Antibody contacts with an arginine-rich loop and a helix of a DUF3293 protein

An arginine met by both antibody chains was the most distinctive residue of the site on the target, a DUF3293 domain-containing protein from Castellaniella. All structures and binding effects described here were computed, not measured.

Target sequence: MDDADIPLRQAYLDADYTVLANPPFTLRIGETSAELIRLYARLNCERCIYLSACNPRSRILRPAANARRTRALTAALARGGWNPIAGEGRDPRGRWPAEQSLLVPGLRIPEALALARRFGQNAFVAADHHGIPELVWVPRPGAGMHT

Starting antibody Fv: VH: QVQLVQSGAEVKKPGSSVKVSCKASGYTFNIFPIHWVRQAPGQGLEWIGYILIFNGNTEYNQKFKDKATITADESTNTAYMELSSLRSEDTAVYYCARGLGFLDYWGQGTLVTVSS VL: DIQMTQSPSTLSASVGDRVTITCSASSSIKNAHWYQQKPGKAPKLLIYTTSKLQSGVPARFSGSGSGTEFTLTISSLQPDDFATYYCHQDYEDPETFGQGTKVEVK

Structure prediction before any mutation:
């Protein structure tokens, strides 16, 4: 891990990962989500992915560019047969811009990694049947060693 | 590697103004806020404020609201702080630092001396 | 405004001593951060988010606390550790630092 990335990694850990369901609910890394577990029961699934297409490599883009990227991710998910739920990643203190995001019930980590790489993302959120969100860091191209 | 390089020391007369620069390199400039922190001779650290690079929004310590103006130029990866109506008690080292919360990289500091 | 009050203001210690510096917030905060500063140098981050060690910082440094009380501990003081230490809160604006604790040779 690059030392310069520590504050960015901390920001991902501290973020509010809001799911714009009815009613909306917020995922937080490491905290069990009763709302997510209830969603699993309703949709008969046991995992989900929460990811964004916004701000590739953490470079902040204009809202219109991020909207186009979100539409592209949504279209890619639809072609794969997935039914995403809108979401929004937020900094609790407002020190970085909110990011349009998608909760994707049933999507698995290998497919999420492929999408995250395609859209230049540093990380995404995964939760299994326990309903505890965890960060998954996207490896750089050519990295050979797991650490 | 992340670097914040500040402009050189300034000697100023009371009533004048000064603009200190902070040039960032080694990271994507608009990801992190730039904070300004002052340290008067022999004293502790005092937070002045920050600027959010991505939208230009600023936040100031009320103590410095009418003293400091923080700006940034994304095209040159440079943040600025202007101090107006300088008085002798504005004599201090002024640091820039980056951080979303904690301040992980700091500039080398700029000494501003205000004397008649 | 949240006041950060460090104790002690000055601490005399010998190499090998266990050093504890406390920082008291005037109201509850989530986290404190700690910086080391040597004369003529910019502050250097040591501990972020109360207890996480910045890269390159020796393991003898540790942090703990919650609510209004936070501590920085040096388990076995080394010659390089004689410096001034500051705590910092970013929970609410204005961000504030403690007044500093100077750790000096006994």
């Amino acid at each position: 891990m690059d030392d310069a990335d520590i504050p960015l990694r901390q920001a991902y850990l501290d973020a509010d990962y809001t799911v714009l369901a009815n009613p909306p609910f917020t995922l937080r890394i490491g905290e069990t989500s009763a709302e997510l577990i209830r969603l699993y029961a309703r949709l008969n699934c046991e995992r989900c992915i929460y990811l964004s297409a916004c701000n590739p490599r953490s470079r902040i883009l204009r809202p219109a560019a991020n909207a186009r990227r979100t539409r592209a991710l949504t279209a890619a998910l639809a072609r794969g047969g997935w039914n995403p739920i809108a979401g929004e990643g937020r900094d609790p203190r407002g020190r970085w811009p909110a990011e349009q995001s998608l909760l994707v019930p049933g999507l698995r980590i290998p497919e999420a990694l492929a999408l995250a790489r395609r859209f230049g993302q540093n990380a995404f959120v995964a939760a299994d049947h326990h309903g505890i969100p965890e960060l998954v860091w996207v490896p750089r191209p050519g990295a050979g060693m797991h650490t | 590697q992340v670097q914040l390089v500040q402009s050189g020391a300034e000697v100023k007369k009371p009533g004048s103004s000064v603009k200190v620069s902070c040039k960032a390199s080694g990271y994507t400039f608009n990801i992190f806020p730039i904070h300004w922190v002052r340290q008067a001779p022999g004293q502790g650290l005092e937070w002045i404020g920050y600027i959010l690079i991505f939208n230009g929004n600023t936040e100031y310590n009320q103590k410095f609201k009418d003293k400091a103006t923080i700006t940034a130029d994304e095209s040159t990866n440079t943040a600025y702080m202007e101090l107006s109506s300088l008085r002798s008690e504005d004599t201090a080292v002024y640091y820039c630092a980056r951080g979303l919360g904690f301040l992980d990289y700091w500039g080398q500091g700029t000494l501003v001396t205000v004397s008649s | 405004d949240i006041q950060m009050t460090q104790s002690p203001s000055t601490l005399s210690a010998s190499v090998g001593d266990r050093v504890t510096i406390t920082c008291s917030a005037s109201s509850s905060i989530k986290n404190a951060h700690w910086y080391q500063q040597k004369p003529g140098k910019a502050p250097k981050l040591l501990i972020y988010t109360t207890s996480k060690l910045q890269s390159g910082v020796p393991a003898r440094f540790s942090g703990s606390g919650s609510g209004t009380e936070f501590t920085l501990t040096i388990s076995s003081l080394q010659p390089d550790d004689f410096a001034t230490y500051y705590c910092h809160q970013d929970y609410e604006d204005p961000e504030t630092f403690g007044q500093g604790t100077k750790v000096e040779v006994k």

Numbering runs sequentially along each chain, and residues without a heavy-chain or light-chain label belong to the target. The arginine, R95, lay in a loop running from R93 to P97. It formed salt bridges with light-chain D90, D93 and E95, while heavy-chain Y50, L52 and L100 lay against it. The site also included a loop around I60 and a helix bearing D3, A4, I6, P7 and Q10.

The first trial combined heavy-chain F102N and D104E in CDR-H3, and predicted affinity fell sharply. The phenylalanine had covered I6, P7 and Q10, and the aspartate had rested against P7. The variant could not be placed reliably on the target. Losing a broad nonpolar contact with the helix was a plausible cause, although the mutations were not separated.

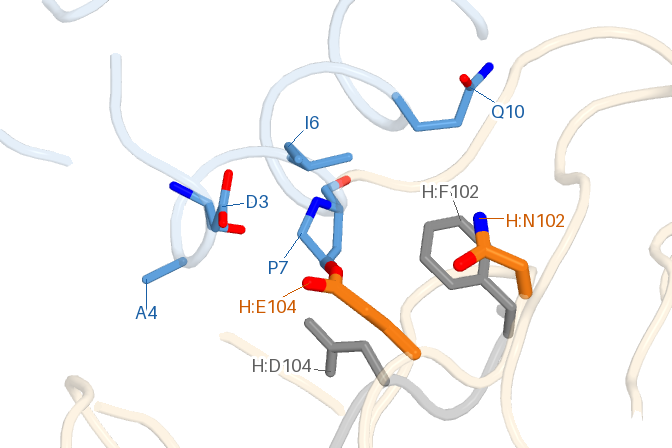
Heavy-chain F102N and D104E near I6, P7 and Q10, with old side chains gray, new ones orange and target residues blue. Each close-up shows one of several predicted models, with close polar atoms joined by dashes; only those that persist from model to model count as bonds in the text.

Heavy-chain D104G was expected to give a weaker binder than the starting design. Glycine lost the contact with P7, and heavy-chain R98 lost its hydrogen bond to the A4 backbone. The aspartate may have helped to shape the base of CDR-H3.

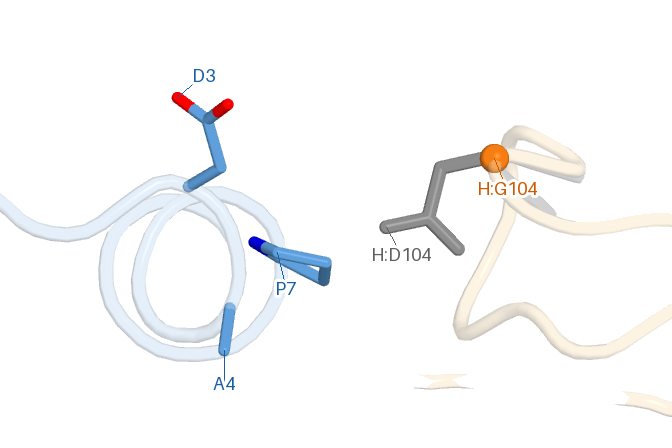
Heavy-chain D104G beside D3, A4 and P7.

With heavy-chain L100G, predicted affinity fell steeply. This CDR-H3 leucine had pressed against R95 and hydrogen-bonded to it through its own backbone. No dependable complex emerged for the variant. Because glycine retains those backbone atoms, the missing side chain or added flexibility was probably responsible.

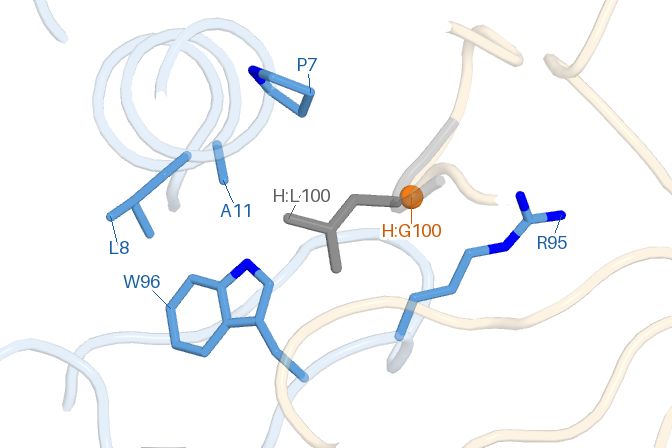
Heavy-chain L100G among P7, L8, A11, R95 and W96.

Heavy-chain L100V with light-chain S55Y was expected to be a much weaker binder, and its position on the target was uncertain. The shorter valine may have fitted poorly against R95. Alternatively, the bulky tyrosine may have disrupted the hydrogen bond that the CDR-L2 serine had made with D3.

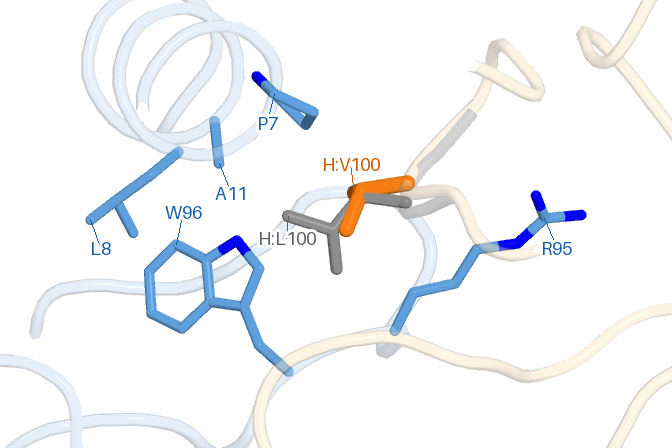
Heavy-chain L100V with P7, L8, A11, R95 and W96.

Pairing heavy-chain F54L with light-chain D90E caused a large fall in predicted affinity. The CDR-H2 phenylalanine had nestled against I60, W96 and P97, while the CDR-L3 aspartate had made a salt bridge with R95 and a backbone hydrogen bond to R93. Without a trustworthy model, the lost ring and the lengthened acid remained equally possible causes.

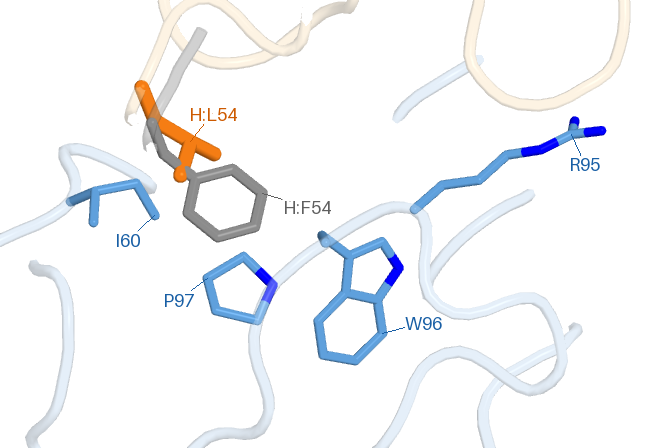
Heavy-chain F54L beside I60, R95, W96 and P97.

Heavy-chain F54Y raised predicted affinity, and the variant became the best design so far. Tyrosine lay against I60, W96 and P97 just as phenylalanine had. A flat ring suits tryptophan and proline surfaces, but the unchanged contacts did not explain the benefit of the hydroxyl.

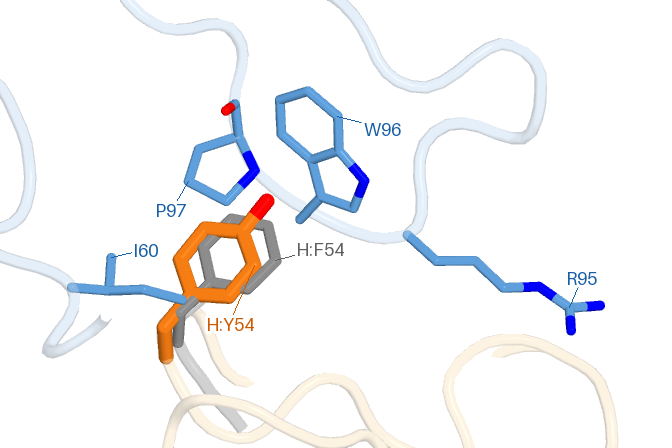
Heavy-chain F54Y beside I60, R95, W96 and P97.

The next trial introduced heavy-chain F32V and Y54S, and predicted affinity fell. In CDR-H1, valine lost the contact that phenylalanine had made with P7, although heavy-chain L100 now touched that proline. Serine kept I60 but no longer reached W96 or P97. Either reduction in nonpolar contact could have contributed.

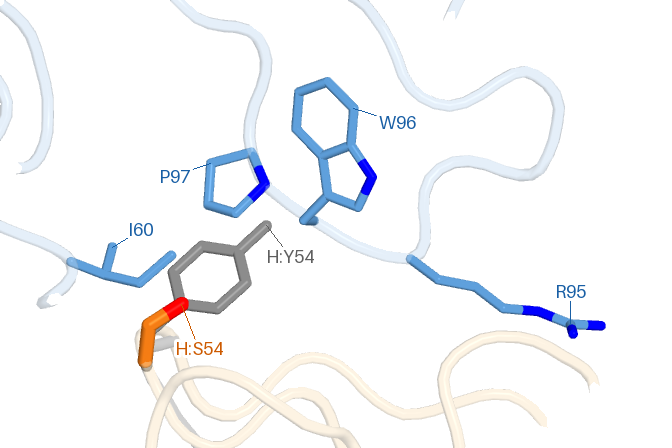
Heavy-chain Y54S near I60, W96 and P97.

Heavy-chain F102Y was expected to be a weaker binder than the best design so far. The new ring retained P7 but gave up I6 and Q10, and heavy-chain D104 and light-chain T49 also lost their helix contacts. Gains elsewhere, including a salt bridge between light-chain D90 and R93, did not compensate. The hydroxyl seemed to fit poorly against the helix.

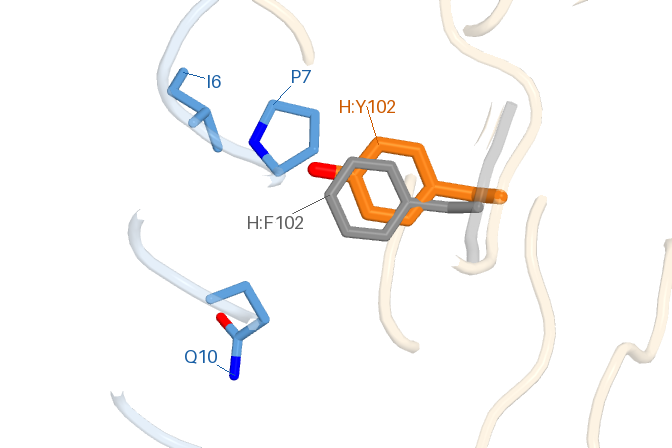
Heavy-chain F102Y against I6, P7 and Q10.

Heavy-chain Y50Q with Y105M left predicted affinity about the same, and neither mutation was kept. Glutamine only grazed R95, against which tyrosine had rested, and methionine lost a faint contact with D3 and A4. The salt bridge between light-chain D93 and R95 also disappeared, so these interactions seemed dispensable in this setting.

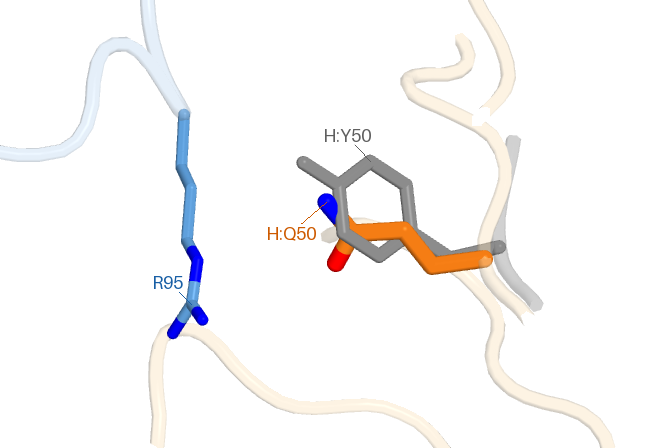
Heavy-chain Y50Q next to R95.

Predicted affinity fell heavily with heavy-chain Y54M. Tyrosine had spanned I60, W96 and P97, whereas the methionine variant had no reliable placement. A flexible nonpolar chain apparently could not replace the ring, though the contacts did not reveal why it fared worse than the earlier variant containing serine.

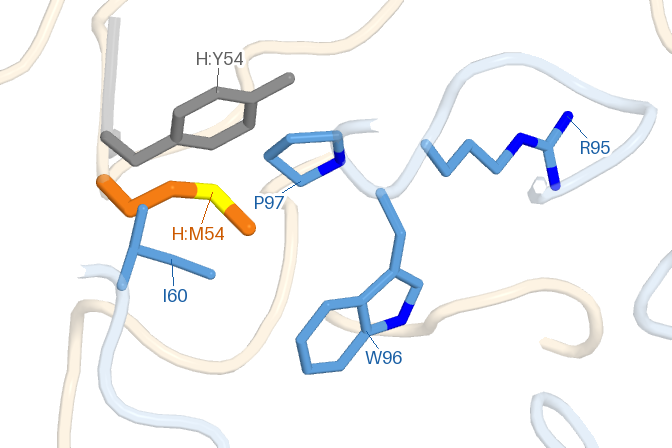
Heavy-chain Y54M near I60, W96 and P97.

Heavy-chain L52K with light-chain Y91D was expected to be a stronger binder, and both mutations joined F54Y in the best design so far. The CDR-H2 lysine preserved leucine's contact with R95 and added a hydrogen bond to the G94 backbone. The CDR-L3 aspartate kept the backbone hydrogen bond to R93, and heavy-chain L100 regained its own to R95. Lysine's reach and the extra negative charge near the arginines might each have helped, but neither was tested alone.

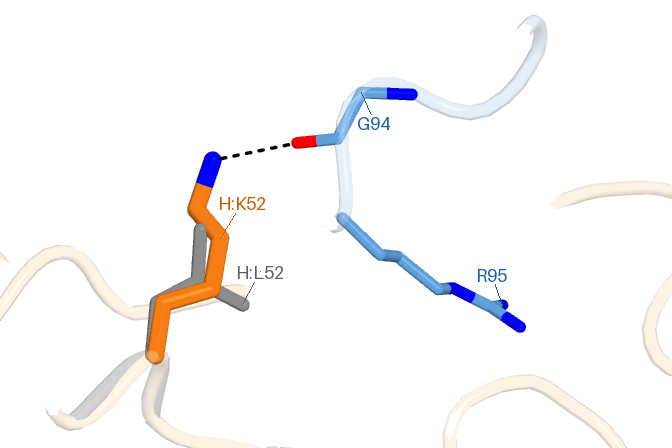
Heavy-chain L52K beside G94 and R95.

Light-chain K52Y, in CDR-L2, produced a steep fall in predicted affinity. Lysine had hydrogen-bonded to Q10, whereas tyrosine made no lasting contact. Light-chain Y48 and T49 formed new interactions with Q10 without rescuing the variant, which suggested that a long, flexible donor suited this position.

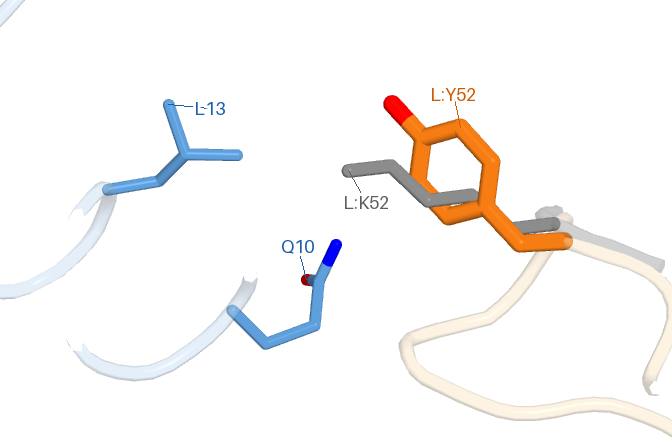
Light-chain K52Y near Q10 and L13.

Predicted affinity was essentially unchanged by heavy-chain Y105I, which was not retained. The tyrosine had only brushed D3 and A4, and isoleucine had no persistent contact. The hydrogen bond from heavy-chain R98 to A4 and the salt bridge from light-chain D93 to R95 were both lost at no evident cost.

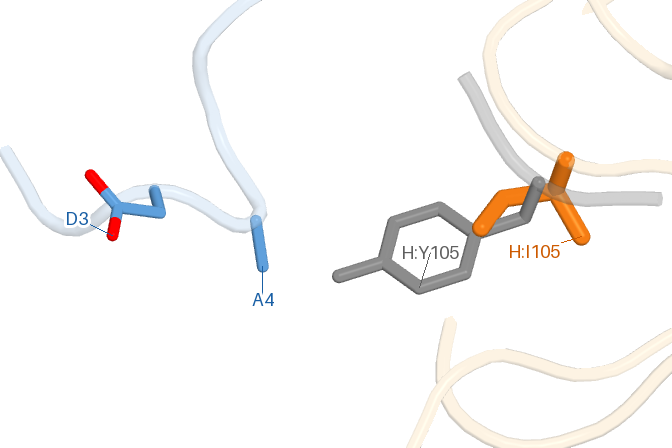
Heavy-chain Y105I near D3 and A4.

Combining heavy-chain D104N with light-chain Y48P gave what was expected to be a far weaker binder. Asparagine stayed against P7 and added a hydrogen bond to the D3 backbone, but proline lost the framework tyrosine's contact with I6. Heavy-chain Y50 and L100 also lost interactions with R95. Proline may have distorted the approach to CDR-L2, though the lost charge could also have mattered.

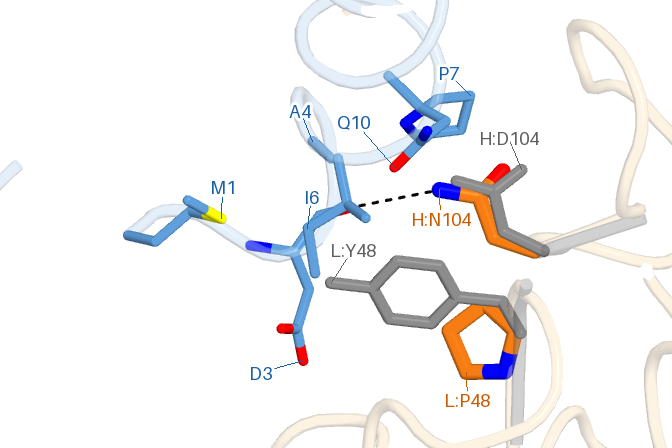
Heavy-chain D104N and light-chain Y48P along D3, A4, I6, P7 and Q10.

Heavy-chain Y50N with G101S lowered predicted affinity. Asparagine lost the tyrosine's contact with R95, while serine, like glycine, scarcely reached that arginine. Heavy-chain K52 also lost its hydrogen bond to G94. Since glutamine at heavy-chain position 50 had been tolerated in an earlier pair, losing the ring was probably not the whole explanation.

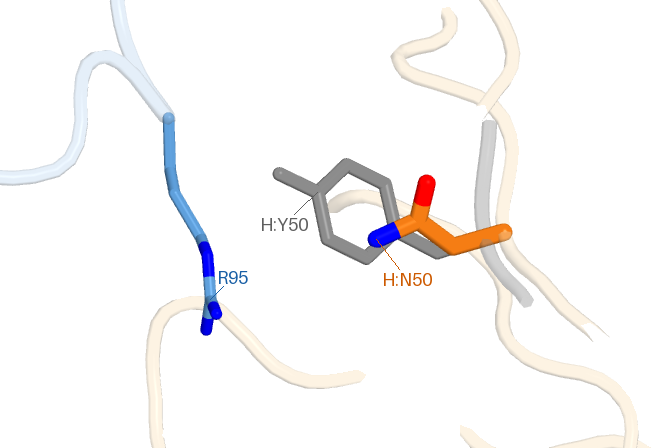
Heavy-chain Y50N next to R95.

A much weaker binder was expected from heavy-chain L100D with light-chain D90L, and no credible complex was obtained. The original leucine had lain against R95, and the original aspartate had paired with its charge. The exchange probably put each kind of chemistry where the other was needed.

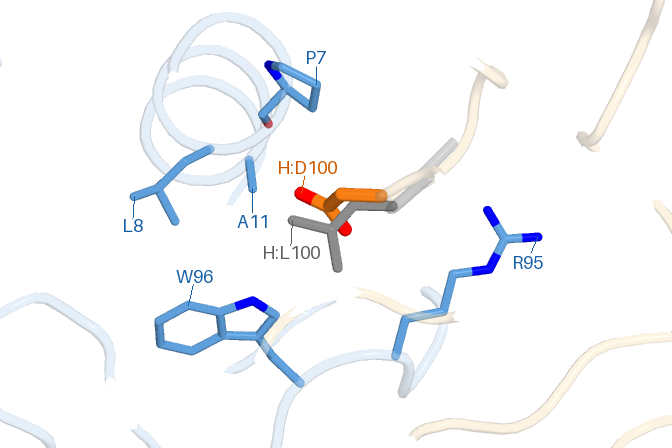
Heavy-chain L100D laid onto the earlier design's pose, with P7, L8, A11, R95 and W96.

Heavy-chain R98Q lowered predicted affinity greatly and left the variant's placement unresolved. The arginine had hydrogen-bonded to the A4 backbone, but that bond had disappeared harmlessly with heavy-chain Y105I. Its charge or its support of CDR-H3 may therefore have mattered more.

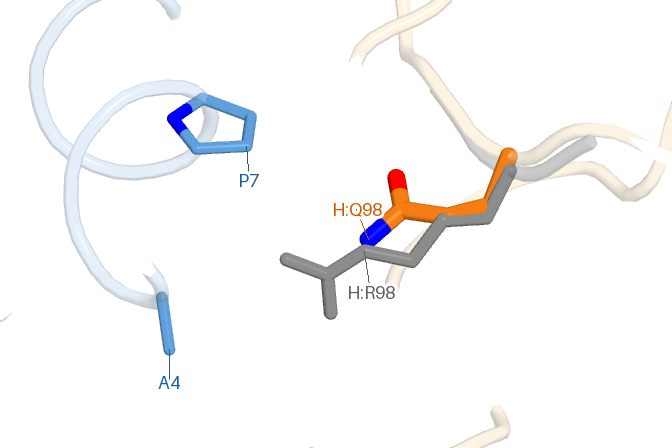
Heavy-chain R98Q beside A4 and P7.

The best design overall carried heavy-chain L52K and F54Y and light-chain Y91D. It was expected to be a much stronger binder than the starting antibody, and its interface was modelled with confidence.

Final antibody Fv: VH: QVQLVQSGAEVKKPGSSVKVSCKASGYTFNIFPIHWVRQAPGQGLEWIGYIKIYNGNTEYNQKFKDKATITADESTNTAYMELSSLRSEDTAVYYCARGLGFLDYWGQGTLVTVSS VL: DIQMTQSPSTLSASVGDRVTITCSASSSIKNAHWYQQKPGKAPKLLIYTTSKLQSGVPARFSGSGSGTEFTLTISSLQPDDFATYYCHQDDEDPETFGQGTKVEVK

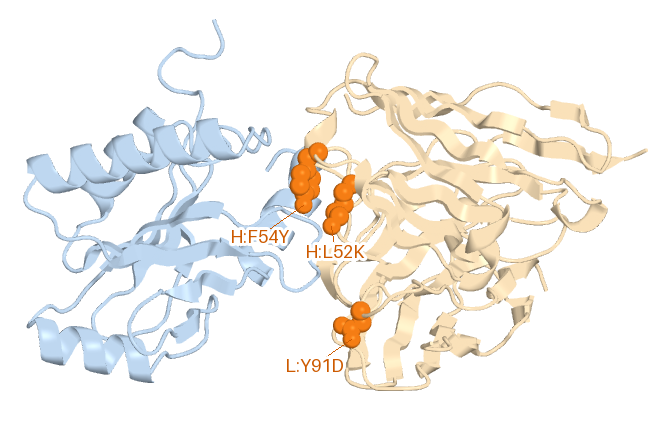
The final complex, with the target pale blue, the binder pale orange and side chains that differ from the start as orange spheres.

Around R93 and R95, the predictions favored acidic CDR-L3 residues together with leucine at heavy-chain position 100. Heavy-chain K52, reaching the G94 backbone, and light-chain D91 were favored as a pair. The surface formed by I60, W96 and P97 called for an aromatic ring at heavy-chain position 54, preferably tyrosine. Along the helix, the predictions favored heavy-chain F102 over I6, P7 and Q10, heavy-chain R98 and D104 near A4 and P7, and light-chain K52 at Q10, while heavy-chain position 105 was permissive. They argued against glycine at heavy-chain positions 100 and 104, methionine at 54, glutamine at 98, and tyrosine at either heavy-chain 102 or light-chain 52.